Q: The target chain ends in a leucine, which lies at the binding site against a phenylalanine of a 73-residue minibinder. The target is the middle component of a three component ABC system from Prevotellaceae, or possibly one domain of it.

Target sequence: MKISGYYIYNNVAITAFAIMSMLSVSPRIPLSKVALLMPILLDDNITQKMTYQNYNSFDSVVTQNQVYLSNFNDRYIDLLSQVVNGISILLDLNLVSLYGEFVIAENAASYESILSKCDSKRFVCIQTAASKLLKLVKDADIAYDYHKLNIEL

Starting binder: MKKNKMFMDKETEKKALKYFKKLKKELDDNDYTEDEKDEAFEEIMKEVAEEEGSLLIAIMVFALFIIYEALKQ

Structure prediction before any mutation:
């Protein structure tokens, strides 16, 4: 397997895990919120810092970790494609459904078993960060938070 | 065989962007009500279903539409 193919496959699996981590905390999430949080959840430096310190707001997460989020707009379409790939895997496994703008957990009893088997430092940090981020971001503030990340389409 | 598109590749991403850019141009060029935006979106989704039959493209276009709407606010 070539490095680019291996990288894409690895990122899809990690992205699916991040989606499940979010849904284990909030079983019904707007797709725009999943896409908003994914840049952060896939950055090992940010998720490690979130394990060991608390943030008072989403703004503070972005500003204090801006070095890891710079130039992200250049890769945002590729990230969104990975979110779609993650959702596609979870749909095939009957672990999510799509209803309107929402991603919805299915077979939630399976989530704890699946998530607990992924116990490496990276995966534990992703789970912790997902829980903290979902407490920080209100659905009503998603538009403001997208502007904070400087995403342009 | 066609059905093995489990993952977005660059070709599929390019197709999704084509449909989204068509929708974005229509939304940018017109001052639509929320209902009119929904109708334009549904028409693009019909085109995706008829021309591609791809769930991956459909989800990508939908995600782009939702994010576009968020950024316009």
């Amino acid at each position: 397997m070539k490095i680019s193919g291996y990288y894409i496959y690895n990122n899809v699996a990690i992205t699916a895990f991040a989606i499940m981590s979010m849904l284990s905390v909030s079983p019904r999430i707007p797709l725009s919120k999943v896409a908003l949080l994914m840049p952060i959840l896939l950055d090992d430096n940010i998720t490690q810092k979130m394990t060991y310190q608390n943030y008072n707001s989403f703004d503070s997460v972005v500003t204090q970790n801006q070095v890891y989020l710079s130039n992200f707009n250049d890769r945002y379409i590729d990230l969104l494609s990975q979110v779609v790939n993650g959702i596609s895997i979870l749909l095939d496994l009957n672990l999510v459904s799509l209803y309107g703008e929402f991603v919805i957990a299915e077979n939630a009893a399976s989530y704890e078993s699946i998530l607990s088997k992924c116990d490496s430092k990276r995966f534990v940090c992703i789970q912790t960060a997902a829980s903290k981020l979902l407490k920080l971001v209100k659905d009503a503030d998603i538009a403001y938070d997208y502007h904070k990340l400087n995403i342009e389409l | 065989m066609k059905k093995n598109k489990m993952f977005m590749d660059k070709e599929t991403e390019k197709k999704a962007l084509k449909y989204f850019k068509k929708l974005k141009k229509e939304l940018d060029d017109n001052d639509y009500t929320e209902d009119e935006k929904d109708e334009a979106f549904e028409e693009i989704m019909k085109e995706v279903a008829e021309e591609e039959g791809s769930l991956l493209i459909a989800i990508m276009v939908f995600a782009l539409f939702i994010i576009y709407e968020a950024l316009k606010q």

How is each substitution judged?

A: Against the baseline, meaning the best design so far. Every structure and every change in binding is computed from a model of the complex, not measured.

Q: The first trial is K37E, in the binder's second helix, where K37 has no lasting contact with the target. Does it leave predicted affinity intact?

A: Yes, predicted affinity is about the same. E37 makes no steady contact either, which probably explains why reversing the charge matters so little. The baseline keeps K37.

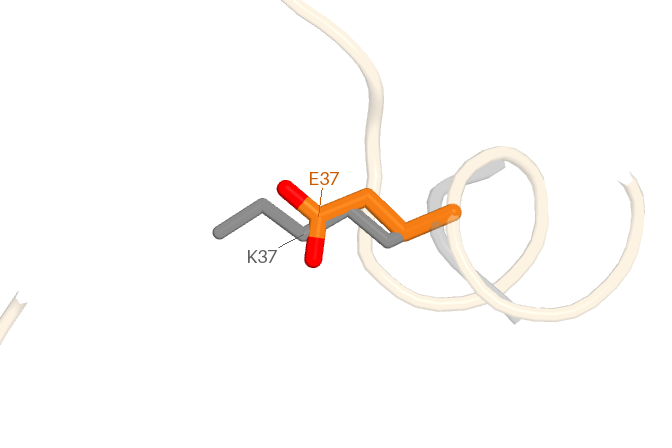
K37E, with the old side chain in gray and the new one in orange; target residues, blue in the close-ups, are too distant to be drawn here. In every panel, a dashed line is a polar contact in that particular model; the description keeps to bonds found in a majority of the models.

Q: In the binder's third helix, A63 rests against target L31 and L80. Give me a call on A63L: keep, cut, or indifferent?

A: Keep; predicted binding improves. L63 retains both contacts and reaches target V83, while binder F62 gains contact with target L31. The larger side chain likely fills hydrophobic space that alanine's methyl group leaves empty. A63L enters the baseline.

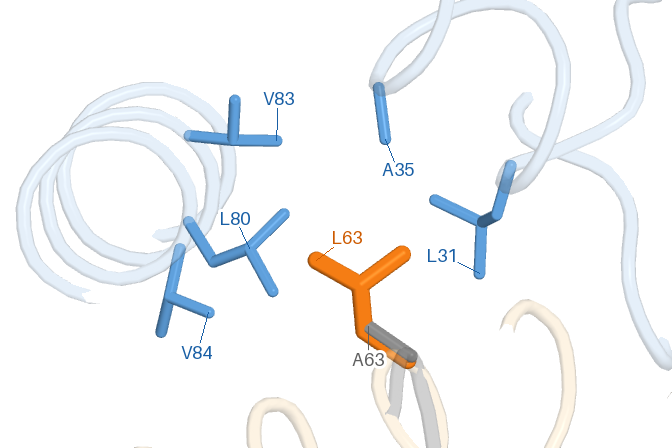
A63L among target L31, A35, L80, V83 and V84.

Q: Binder M60, on the same helix, lies against target L80, S81 and V84. How does M60H compare with the baseline in predicted affinity?

A: It is predicted to fall far short, so M60 stays. The variant cannot be placed reliably on the target, leaving no new contacts to read. Plausibly, a rigid, polar imidazole suits this largely greasy patch much less well than flexible methionine does.

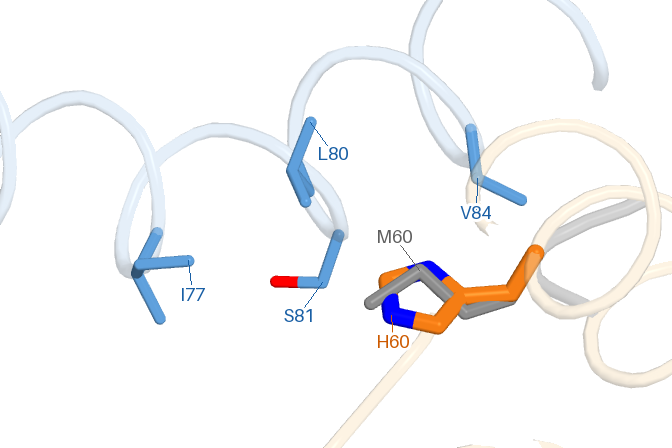
M60H with target I77, L80, S81 and V84.

Q: Binder L55, also in the third helix, only grazes target L91. Does L55R leave predicted affinity intact?

A: No, predicted affinity actually increases. R55 lies against target L91, forms a salt bridge with D92, and hydrogen bonds to both the side chain and backbone of S88. Arginine seems to suit this mixed surface, offering a hydrocarbon stem to the leucine and a charged tip to the polar groups. L55R is carried forward.

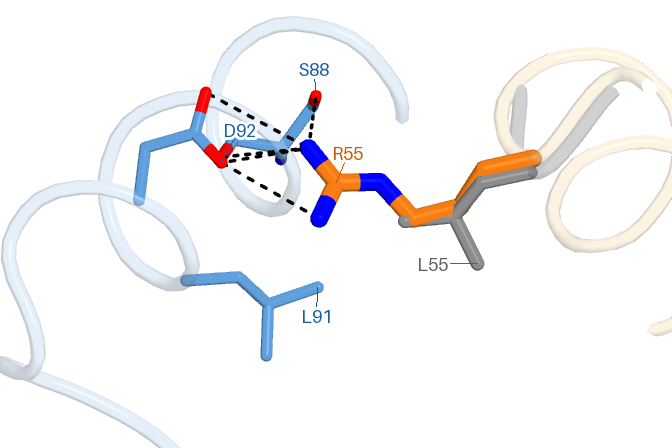
L55R beside target S88, L91 and D92.

Q: M8, in a loop near the binder's start, contacts target S81, V84 and N85, with a backbone hydrogen bond to N85. Is M8H a keep, a cut, or indifferent?

A: Cut; modelled binding worsens sharply, and no dependable bound arrangement emerges. Histidine could in principle make the same backbone bond, so the likelier problem is its side chain, which may not lie along the target helix as methionine does.

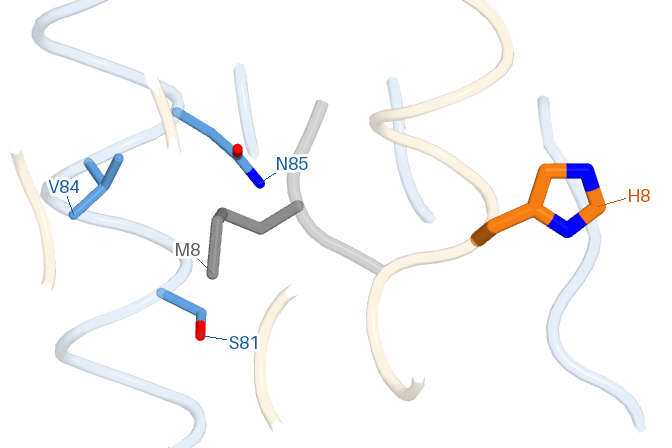
M8H laid onto the earlier design's pose, with target S81, V84 and N85.

Q: Its loop neighbour F7 sits against target Y9, V12 and N85. Where does F7D stand against the baseline in predicted affinity?

A: Far below it in the prediction, with the binder's placement too uncertain to describe. Aspartate removes a broad aromatic surface and puts a charge where it would probably be costly to strip away water. F7 stays.

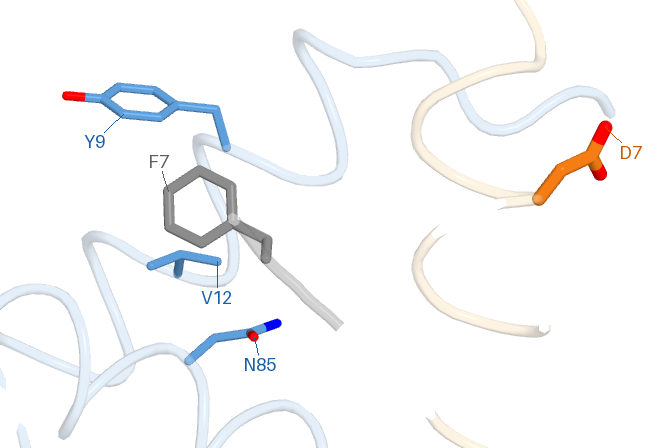
F7D superimposed on the earlier design's pose, with target Y9, V12 and N85.

Q: F20, in the binder's first helix, is the phenylalanine touching the target's terminal L153. Does predicted affinity survive F20I intact?

A: No, predicted affinity drops steeply, and the model gives no trustworthy complex. Isoleucine is hydrophobic too, so that property alone appears insufficient. The reach or flat shape of the ring may be what counts, and the baseline retains F20.

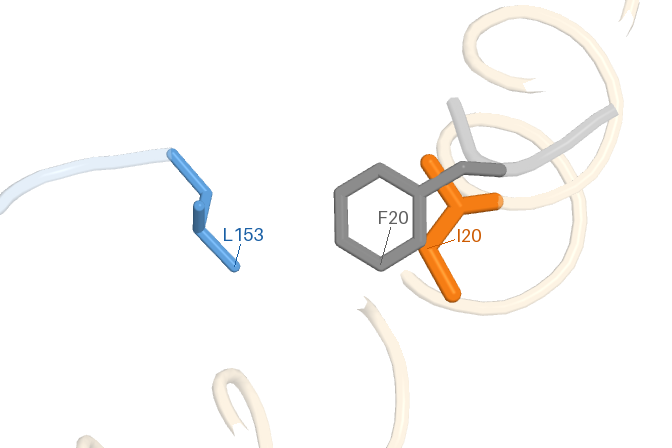
F20I next to target L153.

Q: Binder E13, in the first helix, touches target I77 and hydrogen bonds to S81, but sits near the like charge of D78. What is the call on E13Y: keep, cut, or indifferent?

A: Cut; predicted binding worsens. Y13 only brushes target I77 and S81, and the hydrogen bond is gone. Binder K10 also loses its salt bridge to target D78, and binder M8 its packing against target V84 and N85. The bulky ring may unsettle this region enough to outweigh any relief from charge repulsion.

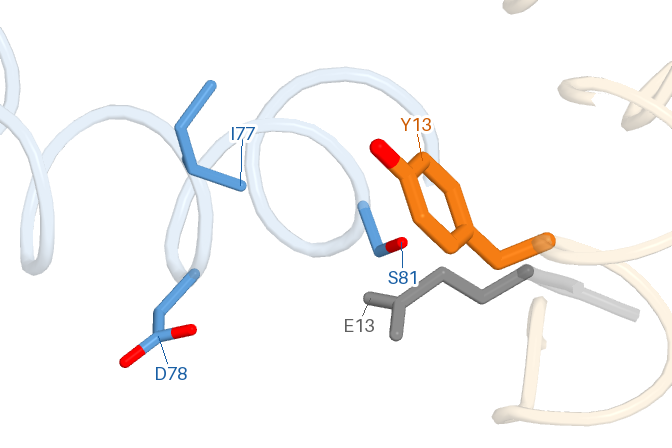
E13Y with target I77, D78 and S81.

Q: Near the end of the third helix, binder L71 contacts target Y146, I151 and L153, with a backbone hydrogen bond to H147. How does L71V compare with the baseline?

A: It matches the baseline closely in predicted affinity. V71 keeps target Y146 and the bond to H147 but gives up I151 and L153. Elsewhere, binder L64, I67 and A70 pick up target L153, A35 and Y146 respectively, while binder F7 loses target Y9 and binder L56 loses target V84. These shifts may roughly cancel. L71 remains in the baseline.

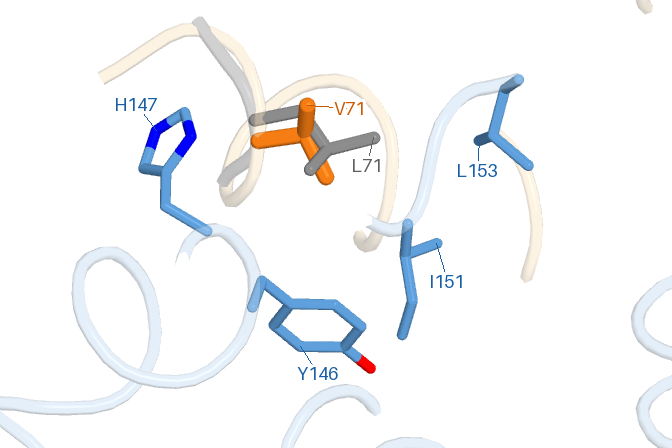
L71V with target Y146, H147, I151 and L153.

Q: Binder L56, in the third helix, leans on target V84. Does L56Y leave predicted affinity intact?

A: No, predicted affinity drops a long way, so L56 stays. Without a reliable structure for the variant, contacts cannot explain the loss. One possibility is that tyrosine is too long and rigid for the space against the target helix.

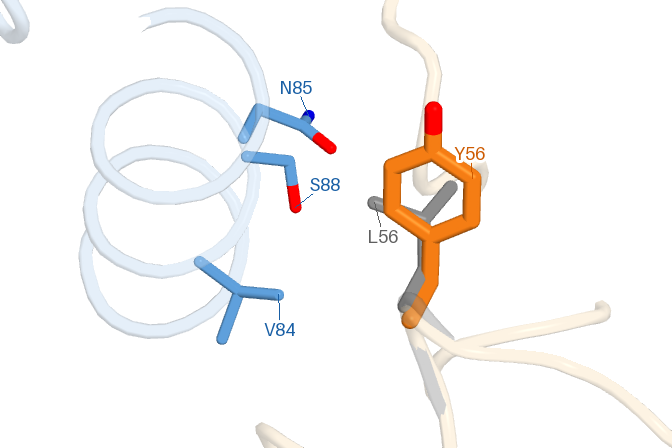
L56Y near target V84, N85 and S88.

Q: Further along that helix, binder F62 touches target L31 and the loop residues G100 and E101. Give me a call on F62L: keep, cut, or indifferent?

A: Keep; computed binding improves. L62 itself touches only target L31, and binder M60 loses target S81. However, binder I59 gains target I87, binder I67 gains target A35, and binder A70 gains target Y146. A smaller side chain may let the whole helix settle better. The baseline now carries L55R/F62L/A63L.

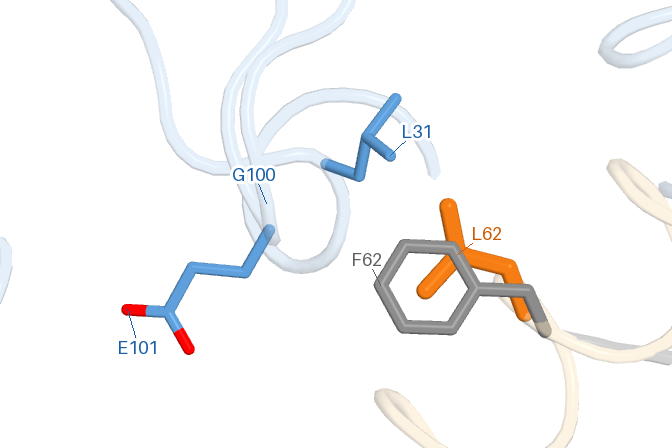
F62L with target L31, G100 and E101.

Q: Binder L63 currently meets target L31, L80 and V83. I would like to know how L63I compares with the baseline.

A: It falls short in predicted affinity. I63 holds on to target L31 but loses L80 and V83. Isoleucine has leucine's volume but branches closer to the backbone. Since alanine also misses V83, the likely requirement is bulk carried far enough out from the helix. L63 stays.

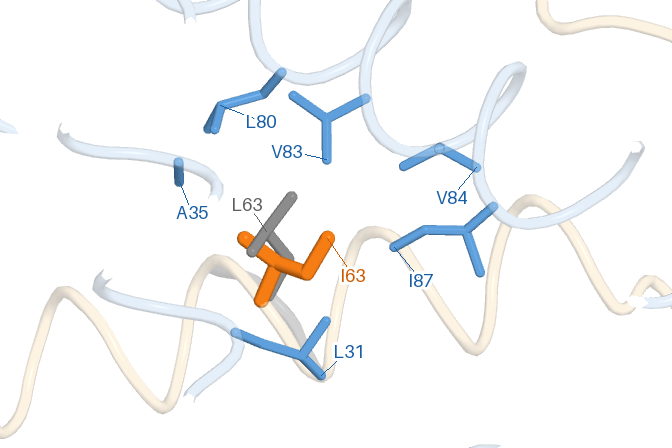
L63I among target L31, A35, L80, V83, V84 and I87.

Q: Back in the loop, binder M8 still lies along target S81, V84 and N85 and makes its backbone bond to N85. Is predicted affinity intact with M8E?

A: No, predicted affinity falls heavily, and the binder has no convincing placement. Glutamate is flexible and nearly as long as methionine, but charged. Together with M8H, this suggests that the position needs a nonpolar side chain against target V84. M8 is retained.

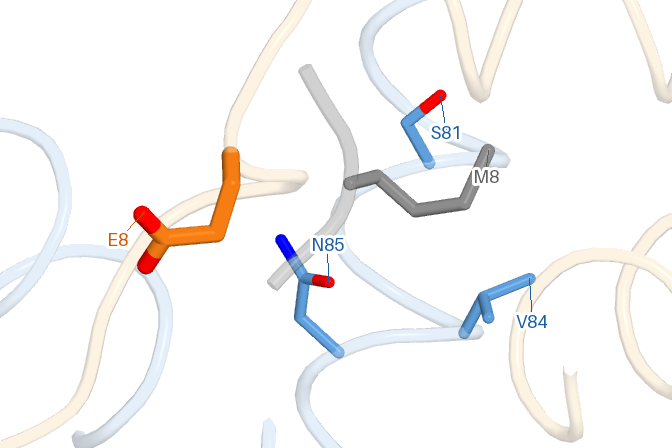
M8E laid onto the earlier design's pose, beside target S81, V84 and N85.

Q: Binder I67, in the third helix, nestles among target A35, Y76, L80, Y146 and L153. Keep, cut, or indifferent on I67S?

A: Cut; binding is predicted to worsen. S67 hydrogen bonds to target Y76 and Y146, but packs against Y146 alone. Binder K24 and Y68 gain contact with target L153, while binder E13 and L17 lose target I77, and E13 is no longer near target D78. The new hydrogen bonds probably cannot repay the loss of a well-filled hydrophobic pocket.

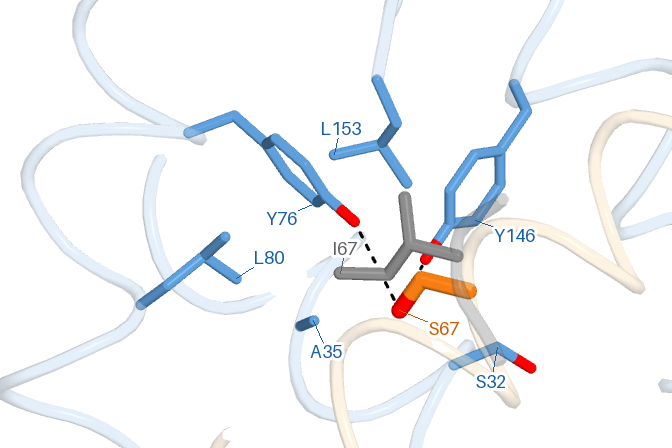
I67S with target S32, A35, Y76, L80, Y146 and L153.

Q: F20Y adds a hydroxyl to the binder ring that rests on target L153. How does that variant measure up to the baseline?

A: Its predicted affinity is lower, so F20 stays. Y20 still touches target L153, and binder M60 regains target S81, but binder I59 loses target I87 and binder I67 loses target A35 and Y76. The local contact does not explain this, though the hydroxyl may shift how the third helix sits. Given the larger loss with isoleucine, a plain aromatic ring seems to fit best.

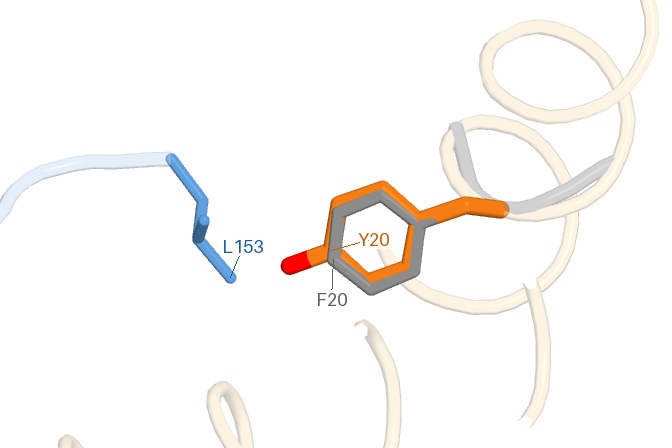
F20Y beside target L153.

Q: Binder E69, late in the third helix, has no persistent contact with the target. Does E69K leave predicted affinity intact?

A: No, it actually rises in the prediction. K69 forms a salt bridge with target E101. Binder D38 now sits near that same negative charge, and binder L63 loses target L31, but the new pairing apparently outweighs both. Unlike the reversal at position 37, this one has a partner within reach. E69K joins the baseline.

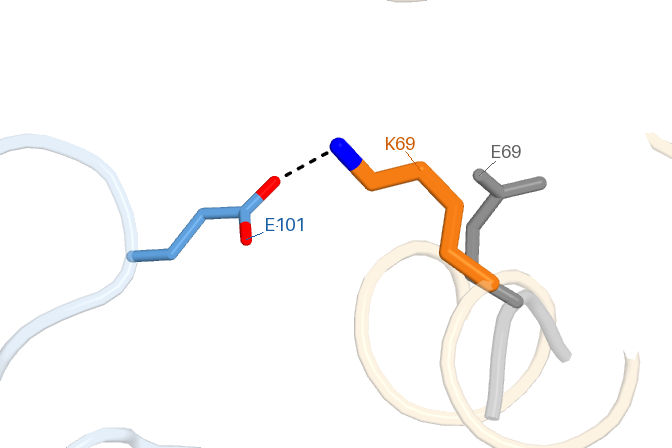
E69K with target E101.

Q: Which design ranks highest overall?

A: The one carrying L55R/F62L/A63L/E69K. It is predicted to bind far better than the starting design, and its interface is modelled with confidence.

Final binder: MKKNKMFMDKETEKKALKYFKKLKKELDDNDYTEDEKDEAFEEIMKEVAEEEGSRLIAIMVLLLFIIYKALKQ

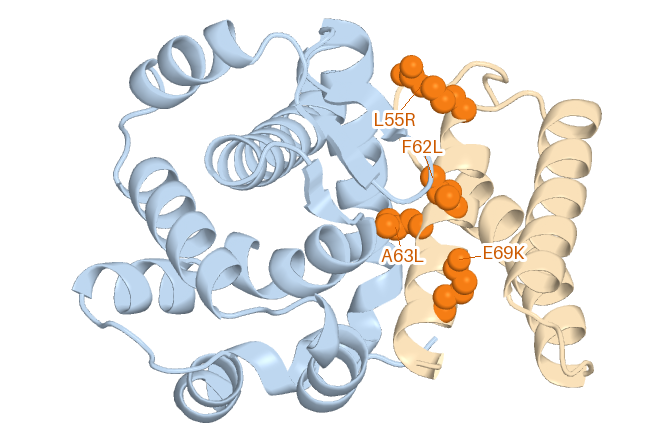
The whole final complex, with the target in pale blue, the binder in pale orange, and side chains that differ from the start as orange spheres.

Q: What does this target want from a binder?

A: The predictions favor a hydrophobic helix face fitted against target L80, V83 and V84. On the binder, that means leucine at 56, methionine at 60 and leucine at 63, with I67 filling the pocket by target Y76 and Y146, and leucine in preference to phenylalanine at 62. Outside that helix, they favor aromatic F7 and nonpolar M8 in the loop, F20 against target L153, and E13 hydrogen bonded to target S81.

Around this core, they favor positive side chains that reach target acids: binder R55 to D92 and binder K69 to E101. Binder positions 37 and 71 tolerate the substitutions tried. The things to avoid, by these predictions, are polar or charged replacements at 7, 8, 60 and 67, tyrosine at 13, 20 and 56, and isoleucine at 20 and 63, where a hydrophobic side chain also seems to need a matching shape.